Interviewer: The target is a bacteriocin from Lentilactobacillus, and the sequence may cover only one domain of it. The binder is a nanobody of 114 residues, and both chains are numbered sequentially from their first residue.
Target sequence: MKTKTMIATGLLTAGLGLGAVSTTANAASWHKGTPSALRGKWKTKPWTQSGYKYDYRSFISAHKIISEVRGLNGGPSDMAAPTVQHARYKYLGNHLYKFKGTSLGTSPSSCYIKWKSHNHIVIKPWSNNKVFSYYRY
Starting nanobody: QVQLQESGGGLVQAGGSLRLSCAASGSDGRINFMGWYRQAPGKQREFVAISGYRGTQYAGSVKGRFTISRDNAKNTVYLQMNSLEPEDTAVYYCNVFYQMEFYWGQGTQVTVSA
What is this target, and where does the nanobody sit on it?

Designer: Bacteriocins are proteins or peptides that bacteria make to kill competing bacteria. The site here is mostly strand surface, rich in aromatics: the target's Trp47, Tyr52, Tyr54, Tyr56 and Phe132. Acidic Glu68 and Asp78 lie on strands too, while loops add Pro76, Trp126, Asn128 and basic Lys130. All of this comes from modelled complexes, and each verdict on binding is read from those models and their interface scores, with no laboratory measurement behind it.

Interviewer: The first parent is the starting nanobody. Round one is E101D, in CDR3. Does E101D help or hurt?

Designer: Neither, by prediction; it ranks about level, so the parent stays. Glu101 forms a salt bridge with the target's Lys130 and also rests against it. Asp101 keeps the salt bridge but loses that extra contact. The likely reason for the tie is that the negative charge survives in a shorter side chain.

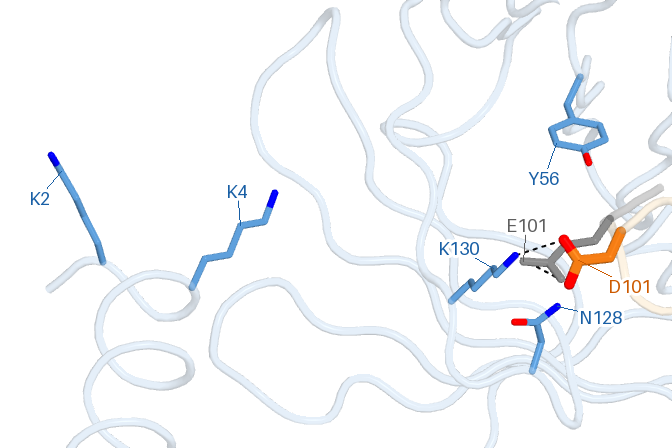
E101D on the binder, with the old side chain gray, the new one orange and target residues including Lys130 and Tyr56 in blue. In every panel, a dashed line is a polar contact in that particular model; the discussion ignores those that don't recur across predictions.

Interviewer: Next is F33W, in CDR1. Explain how F33W changes binding to the target.

Designer: It boosts predicted binding, and the mutation is carried forward. Phe33 touches the target's Pro76 and Asp78. Trp33 keeps both and reaches Val69 as well. A larger aromatic surface probably suits this patch, even though the binder's Trp104 loses its contact with Gln49.

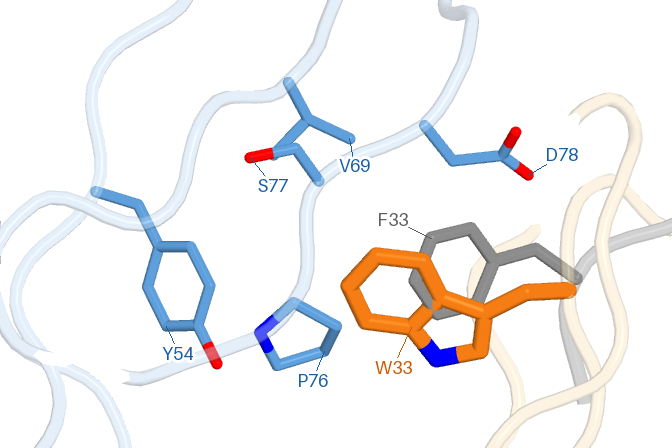
F33W on the binder, beside the target's Val69, Pro76 and Asp78.

Interviewer: With Trp33 in the parent, the next round is Q99D, in CDR3. Is Q99D an upgrade?

Designer: No, more of a sidegrade in the predictions, so the parent is unchanged. Gln99 lies against the target's Trp126. Asp99 gives that up, hydrogen-bonds to Ser127, and pairs through its own backbone with Asn128. One plausible reading is an even trade, with polar contacts replacing contact with an aromatic ring.

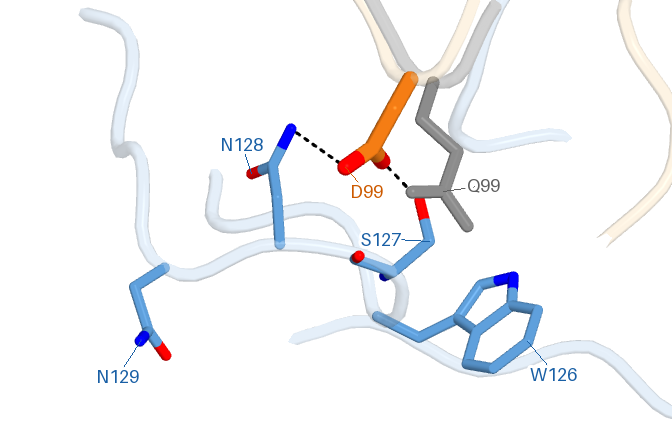
Q99D on the binder, near the target's Trp126, Ser127 and Asn128.

Interviewer: Back to position 101, this time with E101Q. Does it help or hurt?

Designer: Neither, as modelled; it ranks about the same and isn't kept. Gln101 has no charge, so the salt bridge to the target's Lys130 goes, leaving only faint contact with Lys130 and Tyr56. A few contacts made by Arg54, Gln57 and Phe102 drop out too. Since neither Asp nor Gln shifts the ranking, this salt bridge seems to add little to the predicted affinity.

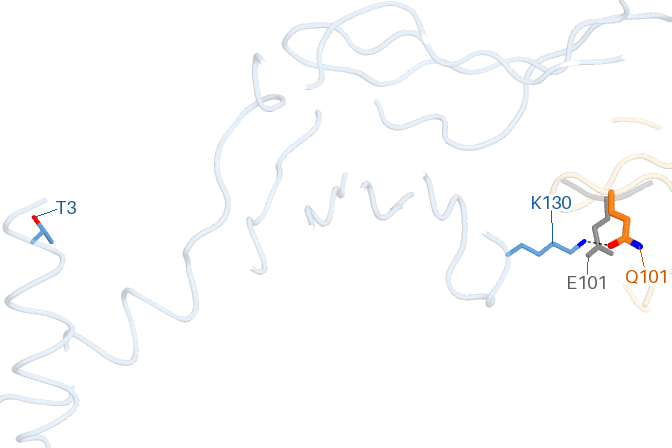
E101Q on the binder, with the target's Lys130 and Thr3.

Interviewer: F102H is also in CDR3. Explain how it changes binding.

Designer: It erodes predicted binding, and by a large margin, so Phe102 stays. Phe102 sits against the target's Trp47, Gln49 and Tyr54. His102 keeps the last two but loses Trp47, and nearby Met100 loses Ala81. Gln99 gains a hydrogen bond to Asn128, which evidently doesn't compensate. Histidine is more polar than phenylalanine, which probably suits this aromatic patch less well.

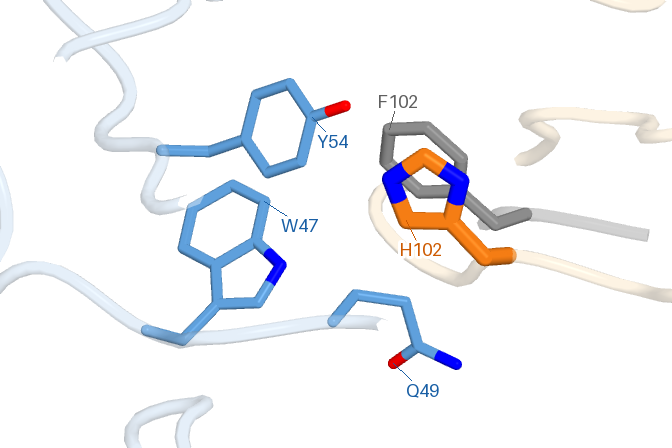
F102H on the binder, facing the target's Trp47, Gln49 and Tyr54.

Interviewer: Now G52N, in CDR2. Is G52N an upgrade?

Designer: No, a downgrade by prediction, and the parent stands. Gly52 only grazes the target's Asp78. Asn52 rests on Asp78 and hydrogen-bonds to the backbone of Ser77, so it gains contacts of its own. But the binder's Arg54 loses its backbone hydrogen bond to Asp78 and its packing against Glu68. The added side chain may be disturbing its neighbor.

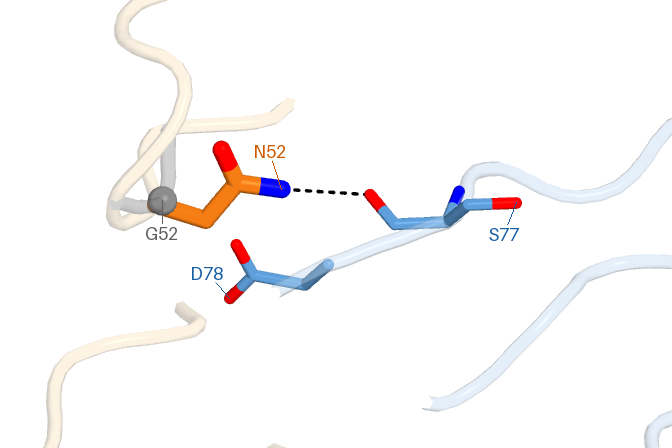
G52N on the binder, next to the target's Ser77 and Asp78.

Interviewer: F97Y, in CDR3, adds a hydroxyl to an aromatic ring. Does it help or hurt?

Designer: Hurts, the predictions say, so Phe97 remains. Both Phe97 and Tyr97 lie against the target's Tyr56 and Val69. Elsewhere, Gln99 loses Trp126 while Trp104 gains Gln49. The hydroxyl may sit poorly in these surroundings, but the contacts don't settle it.

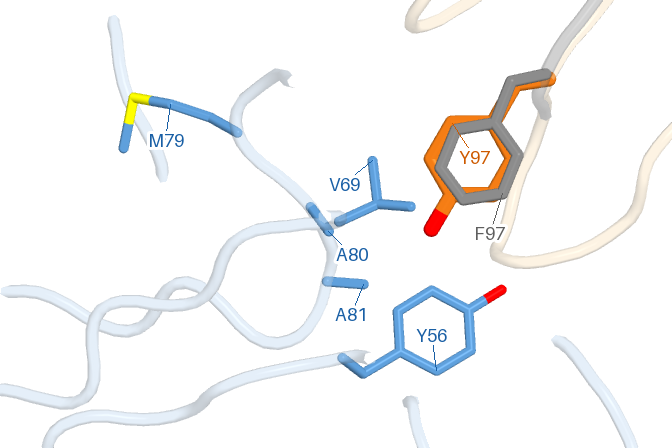
F97Y on the binder, with the target's Tyr56 and Val69.

Interviewer: Position 52 returns with G52S. Explain how that changes binding.

Designer: It erodes predicted binding severely, and Gly52 is retained. Ser52 settles on the target's Asp78, which glycine only grazes. Meanwhile Arg54 loses its packing against Glu68, as it does with Asn52, and Gln99 loses Trp126. Again, a side chain here seems to cost more than it brings. Why serine ranks so low isn't clear from the contacts.

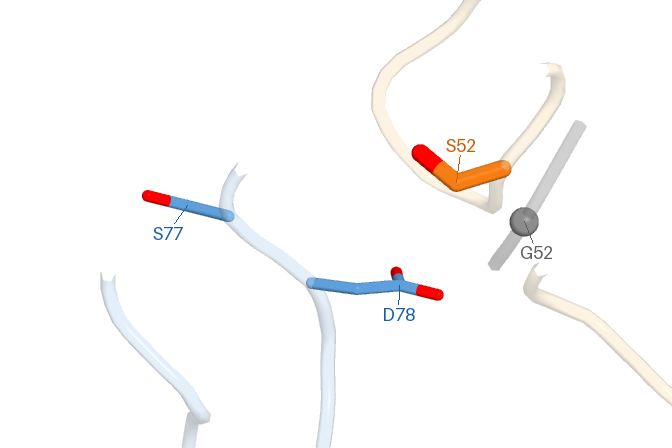
G52S on the binder, next to the target's Ser77 and Asp78.

Interviewer: Y103F sits late in CDR3. Is Y103F an upgrade?

Designer: No, more of a sidegrade as computed, and the parent doesn't change. Neither Tyr103 nor Phe103 holds a steady contact with the target in these models. Losing a hydroxyl that touches nothing lasting would be expected to matter little.

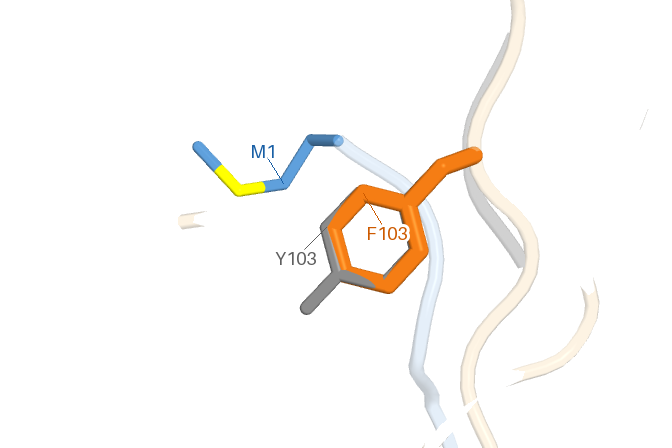
Y103F on the binder, with the target's Met1 nearby.

Interviewer: R54I, in CDR2, swaps a charged side chain for a greasy one. Does it help or hurt?

Designer: Hurts, and badly, in the predictions; Arg54 stays. Arg54 forms a salt bridge with the target's Glu68, rests on Glu68 and Asp78, and hydrogen-bonds to Asp78 through its backbone. Ile54 keeps its Asp78 contacts but has nothing for Glu68. An uncharged, nonpolar side chain is probably a poor match for this acidic spot.

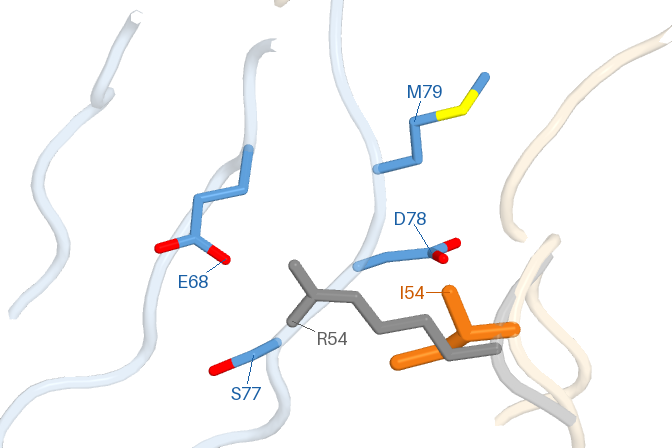
R54I on the binder, with the target's Glu68 and Asp78.

Interviewer: I50T is in CDR2 as well. Explain how it changes binding.

Designer: It erodes predicted binding, so Ile50 is kept. Ile50 and Thr50 both rest on the target's Pro76, so the list of contacts doesn't change. Threonine is smaller and more polar, and probably makes a weaker nonpolar contact with the proline.

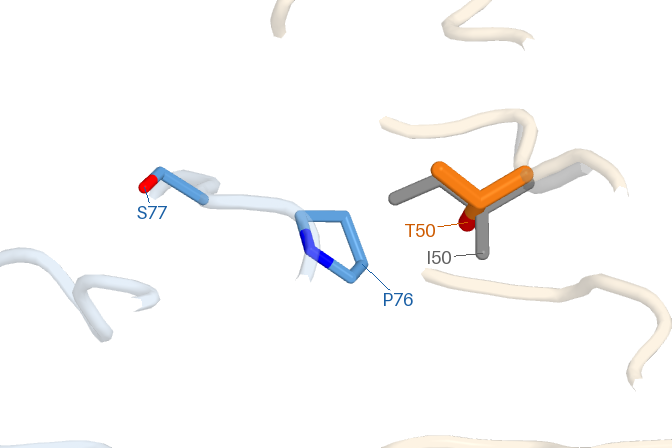
I50T on the binder, against the target's Pro76.

Interviewer: W33Y revisits CDR1, where the parent now has tryptophan. Is W33Y an upgrade?

Designer: No, a steep downgrade by prediction, and Trp33 stays. Tyr33 keeps the target's Pro76 and Asp78 but loses Val69. Nearby, Tyr37 loses its hydrogen bond to Tyr54, Phe47 loses Tyr52, and Arg54 loses its packing on Glu68. The smaller ring probably covers less of the patch.

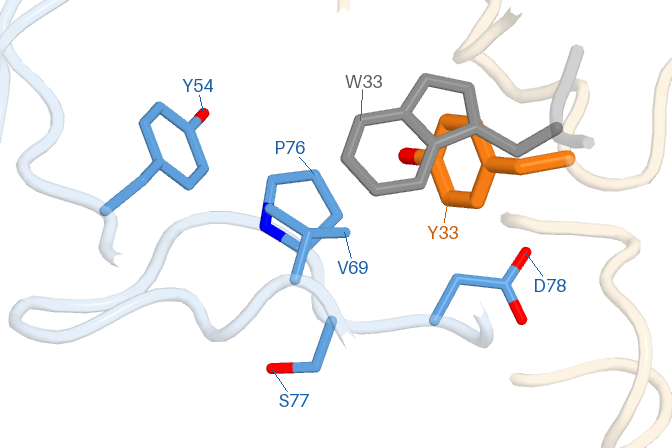
W33Y on the binder, near the target's Val69, Pro76 and Asp78.

Interviewer: Position 54 comes up again with R54Y. Does it help or hurt?

Designer: Helps, according to the predictions, and Tyr54 joins Trp33 in the parent. The salt bridge to the target's Glu68 becomes a hydrogen bond. Tyr54 also lies against Ser77, Asp78 and Met79, and the backbone hydrogen bond to Asp78 survives. Tyrosine perhaps works because it offers both a polar group and a broad ring, whereas isoleucine has neither.

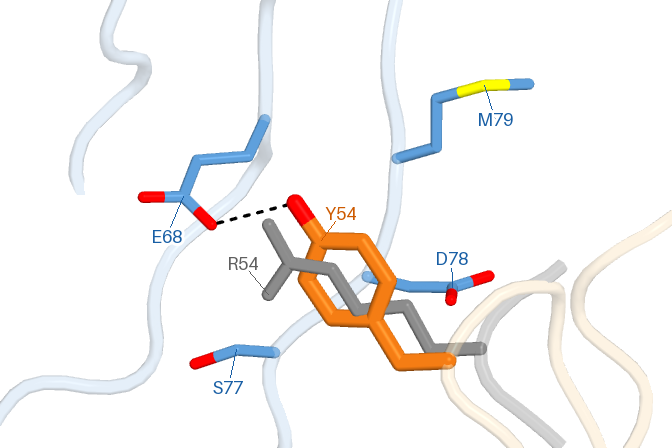
R54Y on the binder, with the target's Glu68, Ser77, Asp78 and Met79.

Interviewer: F97N replaces an aromatic in CDR3 with a small polar residue. Explain how it changes binding.

Designer: It boosts predicted binding, and Asn97 enters the parent. Phe97 rests on the target's Tyr56, Val69 and Ala80; Asn97 gives up that packing for a hydrogen bond to Tyr56. Elsewhere, Asp28 gains a hydrogen bond to Ser127, Trp33 reaches Tyr54, and Met100 reaches Tyr134. A compact polar side chain may fit better here than a bulky ring, with or without a hydroxyl.

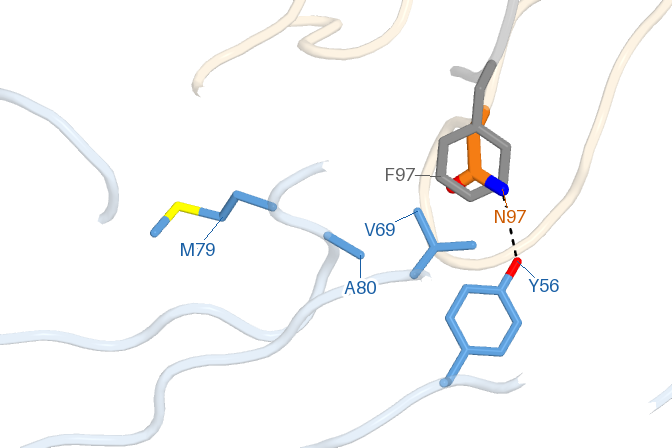
F97N on the binder, with the target's Tyr56, Val69 and Ala80.

Interviewer: W33L tests position 33 without an aromatic ring. Is W33L an upgrade?

Designer: No, a downgrade as modelled, so Trp33 holds its place. It touches the target's Tyr54, Val69, Pro76 and Asp78, while Leu33 keeps only Asp78. The loss of a large aromatic surface is the likely cause.

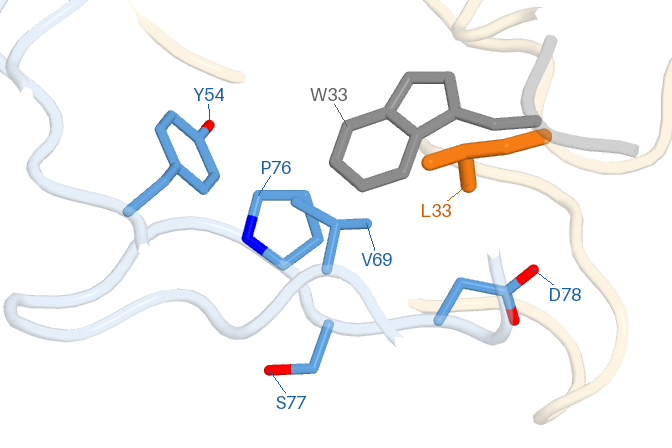
W33L on the binder, with the target's Tyr54, Val69, Pro76 and Asp78.

Interviewer: Y54R restores the original arginine in the current parent. Does it help or hurt?

Designer: Neither; it's predicted to rank about level, and Tyr54 stays. Arg54 regains the salt bridge with the target's Glu68 and keeps Asp78 and Met79, but loses Ser77. Charge pairing and aromatic contact may nearly balance here, so tyrosine's earlier advantage looks less certain beside Asn97.

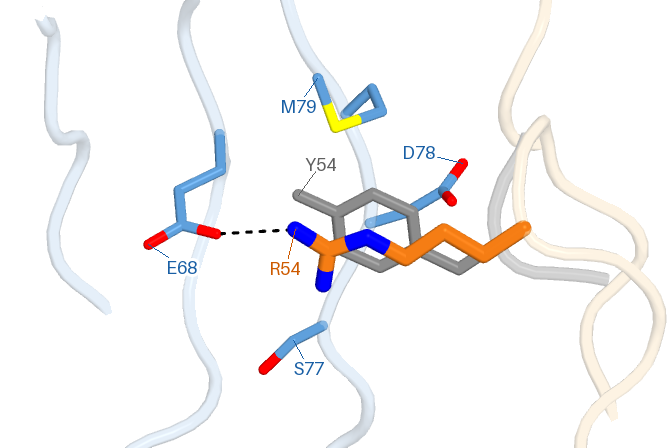
Y54R on the binder, with the target's Glu68, Ser77, Asp78 and Met79.

Interviewer: And R30S, in CDR1. Explain how it changes binding.

Designer: It leaves predicted binding as is, and the parent keeps Arg30. Arg30 has no steady contact with the target, and Ser30 only brushes Ser107. With so little contact either way, a small effect is unsurprising.

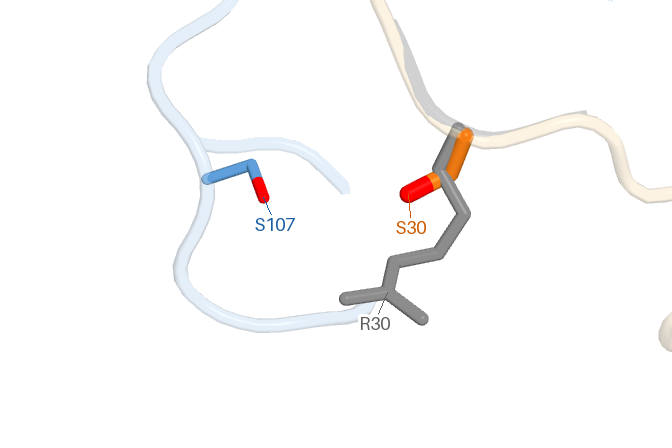
R30S on the binder, with the target's Ser107.

Interviewer: Which design stands at the end?

Designer: The parent carrying F33W, R54Y and F97N, which is predicted to rank far better than the starting nanobody.
Final sequence: QVQLQESGGGLVQAGGSLRLSCAASGSDGRINWMGWYRQAPGKQREFVAISGYYGTQYAGSVKGRFTISRDNAKNTVYLQMNSLEPEDTAVYYCNVNYQMEFYWGQGTQVTVSA

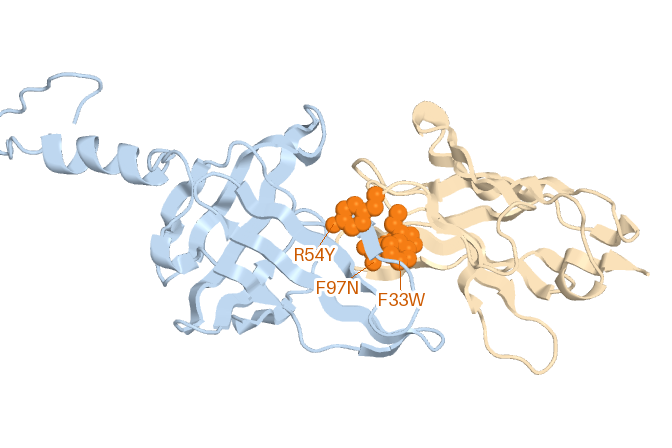
The whole final complex, with the target pale blue, the binder pale orange and the side chains that differ from the start shown as orange spheres.

Interviewer: So what does this target want from a binder?

Designer: The predictions favor a broad aromatic at position 33, where Trp outranks Phe, Tyr and Leu against the patch around the target's Val69, Pro76 and Asp78. They favor Phe at 102 over His, facing Trp47 and Tyr54, and Ile at 50 over Thr, against Pro76. Position 54 needs a side chain that can answer Glu68: Tyr or Arg will do, and the choice between them is unsettled, but Ile is one to avoid. At 97, Asn beats Phe, and Tyr falls below Phe, so small and polar looks better than a ring. Position 52 is best left as glycine, since both side chains tried there cost predicted affinity. Positions 99 and 101 tolerate the changes tried, even loss of the salt bridge to Lys130, and 30 and 103 hardly matter in these models. Framework residues Tyr37, Phe47 and Trp104 also touch the target, but no round changes them, so their importance remains untested.